Q: How does the starting design, a 63-residue minibinder, sit on its target, a NikR family transcription regulator from Halobacteria?

Target: MPVVSVSMPASLLDRLDEFIDEHDYSGRSEAVREGTRKVLTEFDDQSVPTSPAVCIVAVMFDHDTDAESSLSTLRHEHDELVTSNVHSHAGEACLELFVAEGEVDAIGTFVSRVRTVDGVGSVEYTFVDDNDEIIPR

Starting binder: SIERMLRFLLLFGGDFSEEAREFMEIFLAGFSNEDDDDGDDYWDVPVPDPDGNEIILRIIRNN

Predicted structure:
């Protein structure tokens, strides 16, 4: 039986205890077990790709910001992951589409970094899979 | 792995209940702790993994 370790300092255990009280669990072990089950149940209700995956990331930003330069830098830093991109302008709004292919963790890191760029208005994504069980977004 | 799944769900999961998100945030914070805790003070919880198999989640109290 595999063992996965999690280190919890006192402040994090306090957060767990607040979670226990908020959701009326009887103790830490129950909260962990039921919390994990709840996440897994809700995860099964999602269409989630397995690695490796292909993801299309759409970024909307204002033309009058440095966001385009910052996004270009991020793409170069993730050059092995981001296989292509399309840039478009519509008045003062700009759209950058990235096609990323690789490990889901790596794609997630890229998306998270894109969301931190000043001037980015919205970030949308969709995973592309050849499995007919996946519902496109 | 469970850590990998949790990280994905926080980054990409938009439809999770507030309870599920709170749980994920707590445990990802614990997975992100790099420490040299001796591991003497811990407790184990059997939990299902994404494949439905049972694993042991060892929670190490780090003072």
């Amino acid at each position: 039986m595999p063992v996965v370790s999690v280190s919890m300092p006192a402040s994090l255990l306090d957060r767990l205890d607040e979670f226990i009280d908020e959701h009326d669990y009887s103790g830490r072990s129950e909260a962990v077990r039921e919390g994990t089950r709840k996440v897994l149940t809700e995860f099964d209700d999602q269409s989630v790709p397995t690695s490796p995956a292909v993801c299309i990331v759409a970024v909307m930003f204002d033309h009058d910001t440095d966001a385009e330069s910052s996004l270009s830098t991020l793409r170069h830093e993730h050059d092995e992951l981001v296989t292509s991109n399309v840039h478009s302008h519509a008045g003062e709004a700009c759209l950058e589409l990235f096609v990323a292919e690789g490990e889901v963790d790596a794609i997630g890191t890229f998306v998270s970094r894109v969301r931190t760029v000043d001037g980015v208005g919205s970030v949308e994504y969709t995973f592309v899979d050849d499995n007919d069980e996946i519902i496109p977004r | 792995s469970i850590e990998r799944m949790l990280r994905f769900l926080l980054l990409f999961g938009g439809d999770f209940s507030e309870e599920a998100r709170e749980f994920m945030e707590i445990f990802l914070a614990g997975f992100s702790n790099e420490d040299d805790d001796d591991g003497d003070d811990y407790w184990d919880v059997p939990v299902p993994d994404p494949d439905g198999n049972e694993i042991i989640l060892r929670i190490i109290r780090n003072n």

A: Its first helix lies against target F43, V104 and G108, its second covers a hydrophobic patch around target F19 and V32, and its second strand pairs with the target's N-terminal strand. All structures and binding effects here are predicted, not measured.

Q: Trial 1 changes the binder's E to I at position 22 and G to T at position 30, both in the second helix. What happens?

A: Originally, binder E22 touches target F19 and hydrogen bonds to target H23, though near the like-charged target E22. G30 shares a backbone hydrogen bond with target S7. Predicted affinity falls sharply, and the variant cannot be placed reliably. A lost hydrogen bond or crowding at position 30 could be responsible.

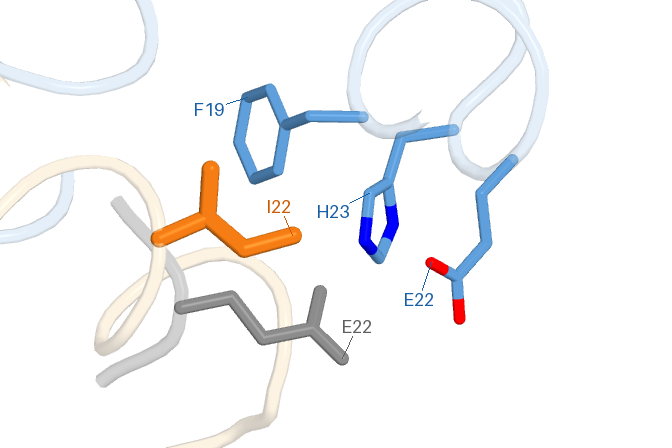
E to I at position 22, overlaid on the earlier pose, with the old side chain gray, the new one orange and target F19, E22 and H23 blue. In every panel, a dashed line is a polar contact in that particular model; only those that persist from model to model count as bonds in the text.

Q: What about trial 2, F to R at position 12 and L to P at position 57?

A: F12, in the first helix, nestles among target I107, G108, V111, Y125 and F127; L57, in the second strand, meets target V6. The pair is predicted to impair binding severely, leaving no trustworthy pose. Burying a charge and putting proline in a paired strand are both plausible costs.

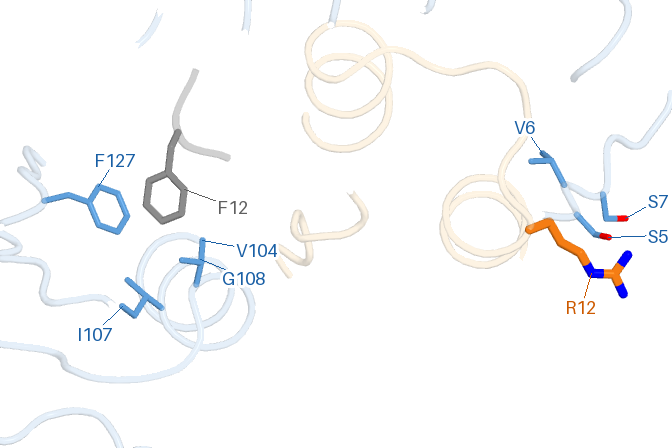
F to R at position 12, overlaid on the earlier pose near target I107, G108 and F127.

Q: Trial 3 is I to L at position 26. What does that do?

A: I26 rests on target L12, R15 and F19 from the second helix. The modelled interaction gets much weaker. With the placement uncertain, contacts cannot explain why, but side-chain shape seems to matter beyond hydrophobicity.

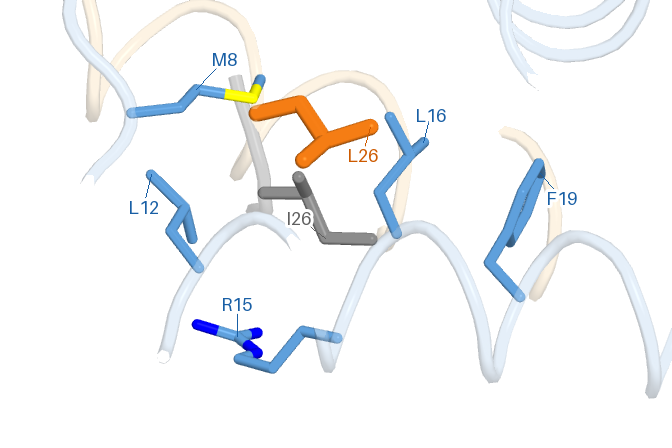
I to L at position 26, overlaid on the earlier pose near target L12, R15 and F19.

Q: And trial 4, F to R at position 16 with E to L at position 54?

A: The loop residue F16 lies against target E42, F43 and Q46, while E54, in the second strand, only grazes target M1 and P2. Predicted affinity falls. No dependable pose emerges, and neither mutation can be singled out.

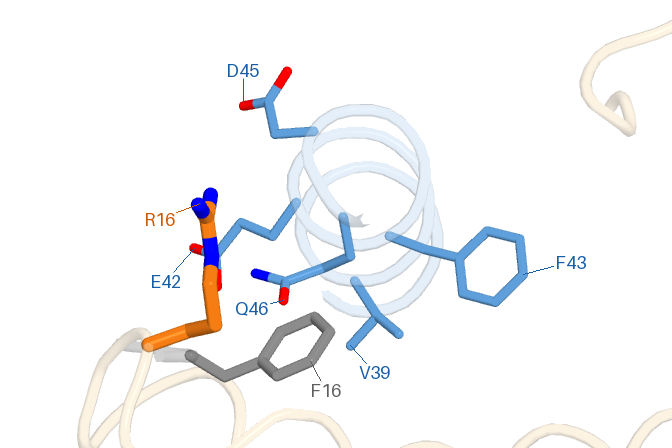
F to R at position 16, overlaid on the earlier pose near target E42, F43 and Q46.

Q: Trial 5 makes F to L at position 8 and L to A at position 9. How does it fare?

A: In the first helix, F8 touches target V48 and V104, and L9 touches target F43. Predicted affinity rises, making this the running best. L8 keeps target V104 and A9 keeps target F43, while binder F23 and P48 gain target V39 and R37, respectively. Smaller side chains may let the binder settle closer, though the credit belongs to the pair.

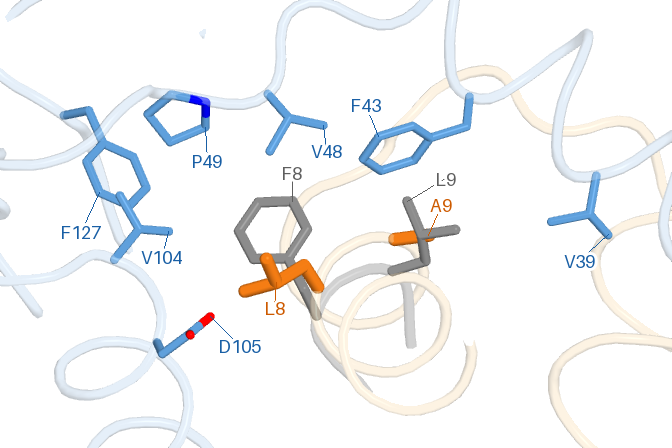
F to L at position 8 and L to A at position 9, with target F43, V48 and V104.

Q: On that background, what comes of trial 6, F to A at position 27?

A: F27 reaches from the second helix to target V6, M8 and V32. The mutation is predicted to be very harmful. The pose is uncertain, but alanine probably leaves a hydrophobic hollow unfilled.

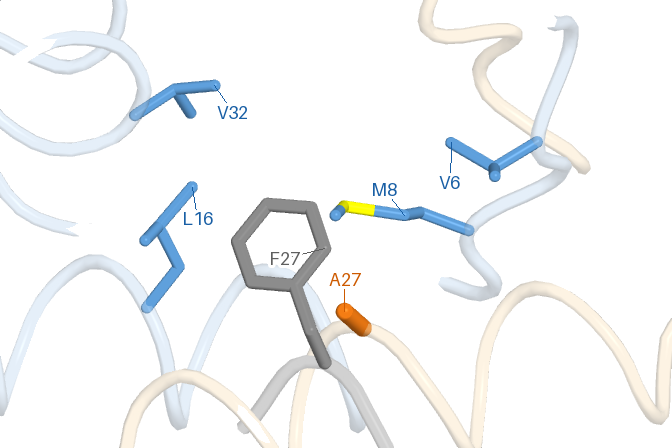
F to A at position 27, with target V6, M8 and V32.

Q: And F to Y at position 23, in trial 7?

A: F23, in the same helix, contacts target F19, V32, G35, T36 and V39. Tyrosine is predicted to be harmless but no improvement, so it is not kept. It retains those contacts and hydrogen bonds to target T36 and the backbone of target V32, perhaps just repaying the cost of burying its hydroxyl.

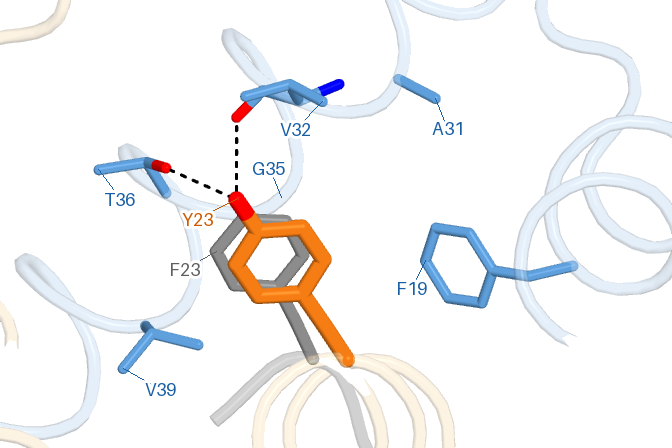
F to Y at position 23, with target F19, V32 and T36.

Q: Trial 8 combines F to W at position 27 with L to F at position 57. What follows?

A: Beforehand, F27 touches target V6, M8 and V32, and L57 touches target V4 and V6. Predicted affinity falls steeply. W27 loses target M8, and F57 trades target V6 for T36. The larger side chains may not fit together beside the target's strand.

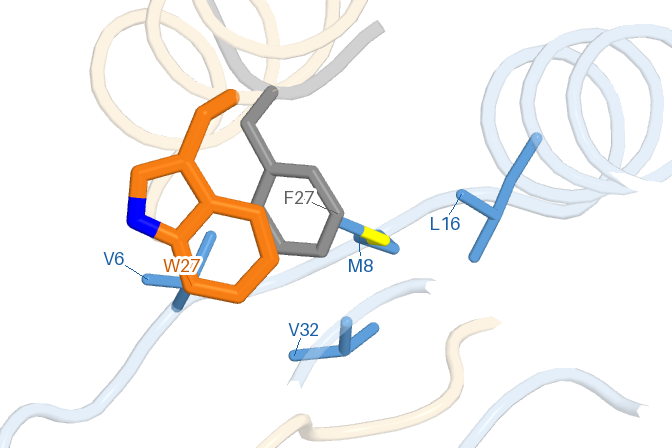
F to W at position 27, with target V6, M8 and V32.

Q: What of trial 9, R to K at position 4 and F to H at position 31?

A: R4, in the first helix, forms a salt bridge with target D105; F31, in the second, covers target V4 and V6. The modelled interaction gets far weaker. K4 keeps the bridge, but H31 only brushes the strand, and binder F27 loses target M8 and V32. That suggests disrupted hydrophobic packing.

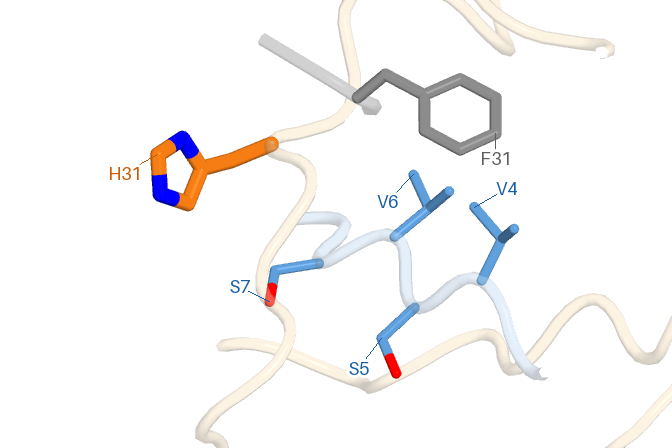
F to H at position 31, with target V4, S5, V6 and S7.

Q: Trial 10 is E to I at position 19. Does it matter?

A: E19, in the second helix, touches target F19, H23 and K38 and hydrogen bonds to target Y25. Predicted affinity is essentially unchanged, and the running best stands. I19 keeps only target F19 and H23, so the hydrogen bond appears dispensable, or is offset by shifts elsewhere.

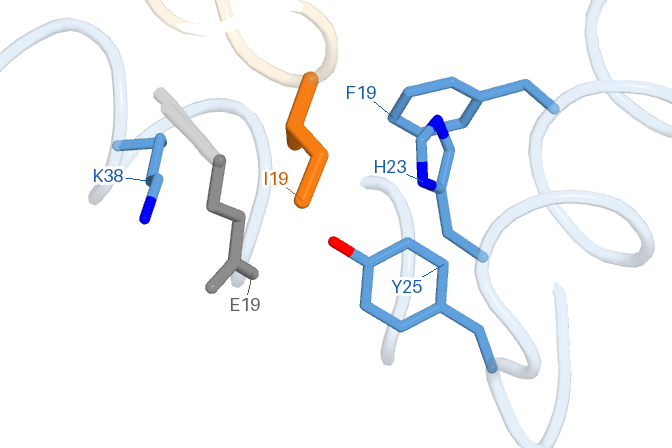
E to I at position 19, with target F19, H23, Y25 and K38.

Q: And trial 11, D to K at position 15 with F to K at position 16?

A: In this loop, D15's backbone hydrogen bonds to target Q46, and F16 meets target E42, F43 and Q46. Together the lysines are predicted to impair binding greatly. K15 moves to target Y125, and K16 retains only target E42. The loop may be drawn out of position.

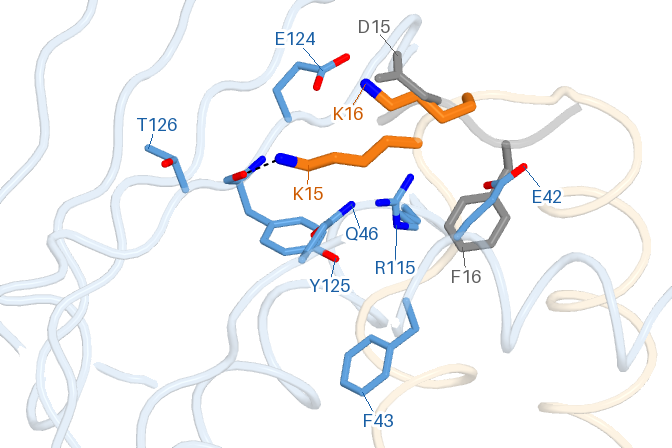
D to K at position 15 and F to K at position 16, with target E42, F43, Q46 and Y125.

Q: How about trial 12, F to Y at position 16 and G to W at position 30?

A: F16 again starts against target E42, F43 and Q46, with G30 bonded to the backbone of target S7. Predicted affinity falls a long way, and no convincing arrangement is found. Tryptophan may lack room so near the strand, but its effect is not isolated.

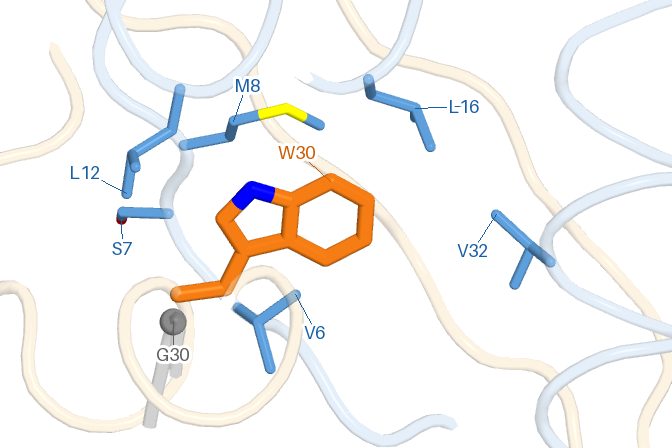
G to W at position 30, with target V6, S7 and M8.

Q: Trial 13 takes F to H at position 31 alone. What does it show?

A: F31 starts on target V4 and V6. Histidine is predicted to be harmful, though less so than the pair in trial 9. H31 makes a backbone hydrogen bond with target S7 instead, and binder F27 again loses target M8 and V32. A nonpolar ring here seems to support its neighbor's packing too.

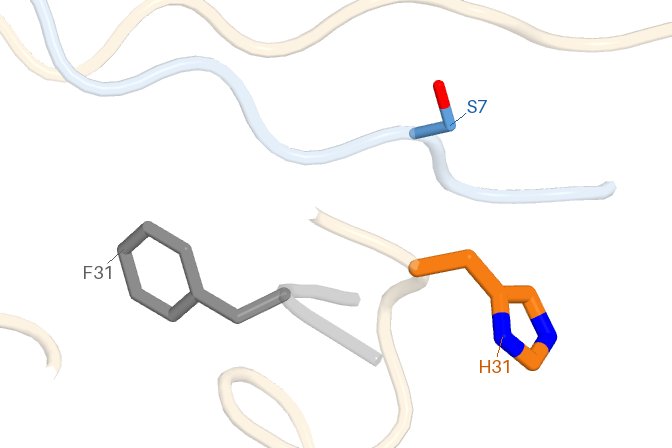
F to H at position 31 beside target S7, with the old binder overlaid on the new pose.

Q: And trial 14, F to L at position 16?

A: This replaces the ring lying on target E42, F43 and Q46. The modelled interaction gets stronger, and L16 joins the running best. It touches only target E42, but binder M5 gains target D45, binder L6 gains target V39, and binder R7 takes over from R4 in bridging to target D105. A compact, uncharged residue may let the first helix seat better, although similar shifts brought no gain in trial 10.

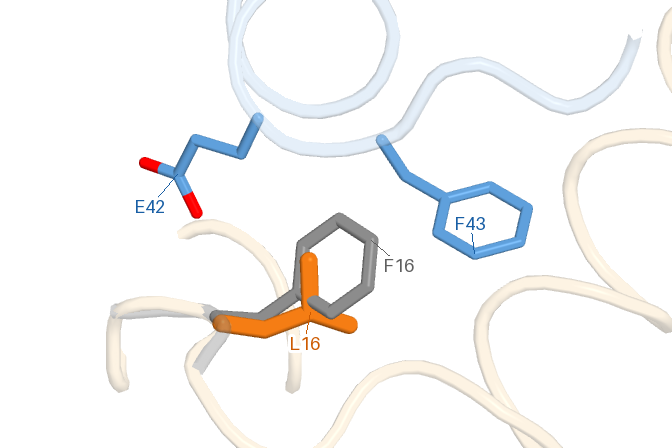
F to L at position 16 beside target E42 and F43, with the old binder overlaid on the new pose.

Q: What does trial 15, N to Q at position 62, do?

A: N62, just past the second strand, shares a backbone hydrogen bond with target M8. The mutation is predicted to improve binding and is carried forward. Q62 keeps that bond and also rests against target P9, probably thanks to its extra methylene.

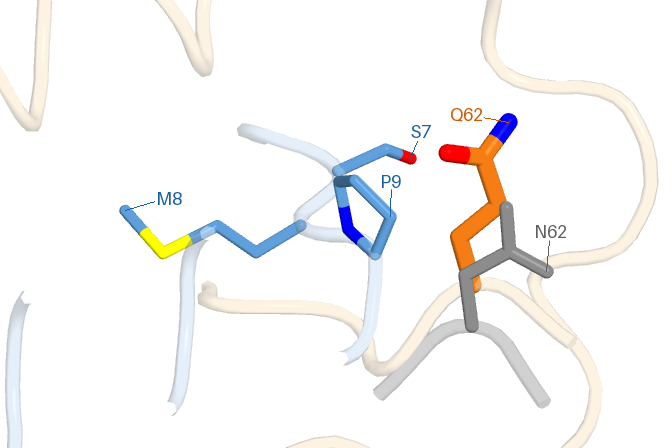
N to Q at position 62, with target S7, M8 and P9.

Q: Trial 16 pairs L to W at position 8 with I to L at position 26. What results?

A: L8 now touches target F43 and V48, and I26 touches target L12, R15 and F19. Predicted affinity falls sharply. W8 adds target V104 and a hydrogen bond to target D105, while L26 exchanges target L12 and F19 for M8 and L16. Trial 3 makes L26 the likelier cause, without clearing W8.

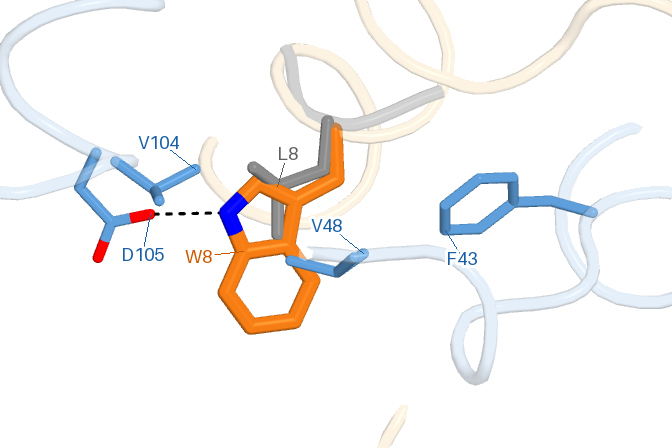
L to W at position 8 among target F43, V48, V104 and D105, with the old binder overlaid on the new pose.

Q: And trial 17, W to E at position 43?

A: W43, in the first strand, leans on target L13, L16 and R28. Predicted affinity holds about level, so tryptophan stays. E43 forms a salt bridge with target R28 and a hydrogen bond to target S29, which may compensate for the lost packing.

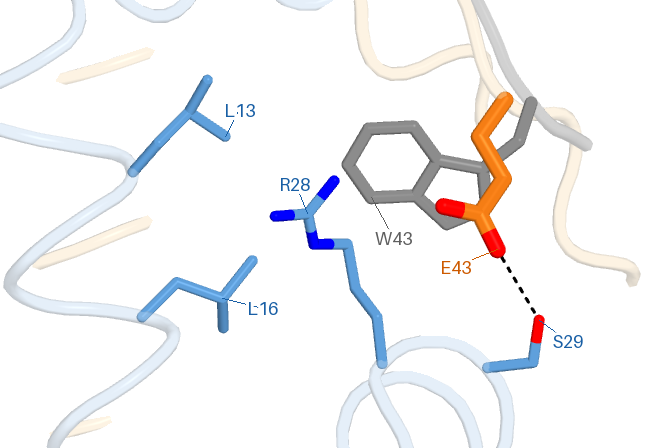
W to E at position 43, with target L13, L16, R28 and S29.

Q: Which design is best overall?

A: The one from trial 15, with F to L at position 8, L to A at position 9, F to L at position 16 and N to Q at position 62. Its predicted binding is far stronger than the starting design's, and its interface is modelled with confidence.

Final binder: SIERMLRLALLFGGDLSEEAREFMEIFLAGFSNEDDDDGDDYWDVPVPDPDGNEIILRIIRQN

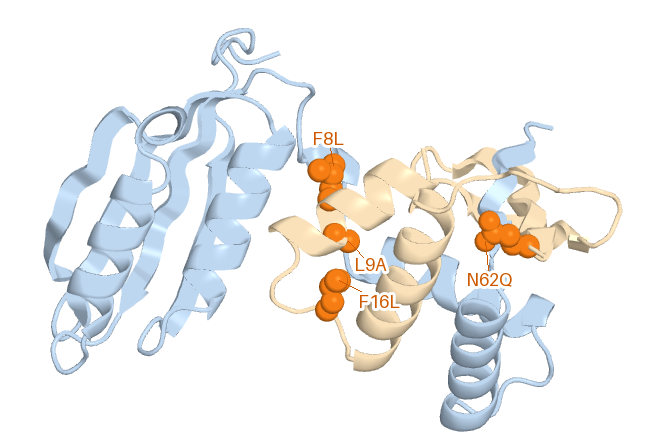
The final complex, with the target pale blue, the binder pale orange and the mutated side chains as orange spheres.

Q: So what does this target want from a binder?

A: The predictions favor backbone pairing of binder positions 56 to 60 with the target's N-terminal strand, alongside closely fitted hydrophobic side chains. On the binder, that means isoleucine at 26, phenylalanine at 27 and 31, and phenylalanine or tyrosine at 23. It probably also means F12 and L57, though these change only in paired mutations. Leucine at 8 together with alanine at 9, leucine at 16 and glutamine at 62 are favored, while position 19 tolerates isoleucine and 43 glutamate.

The predictions argue against reshaping position 26, shrinking 27 or making 31 polar. Less certainly, they disfavor positive charge at 12, 15 or 16, extra bulk at 27, 30 or 57, and proline in the pairing strand.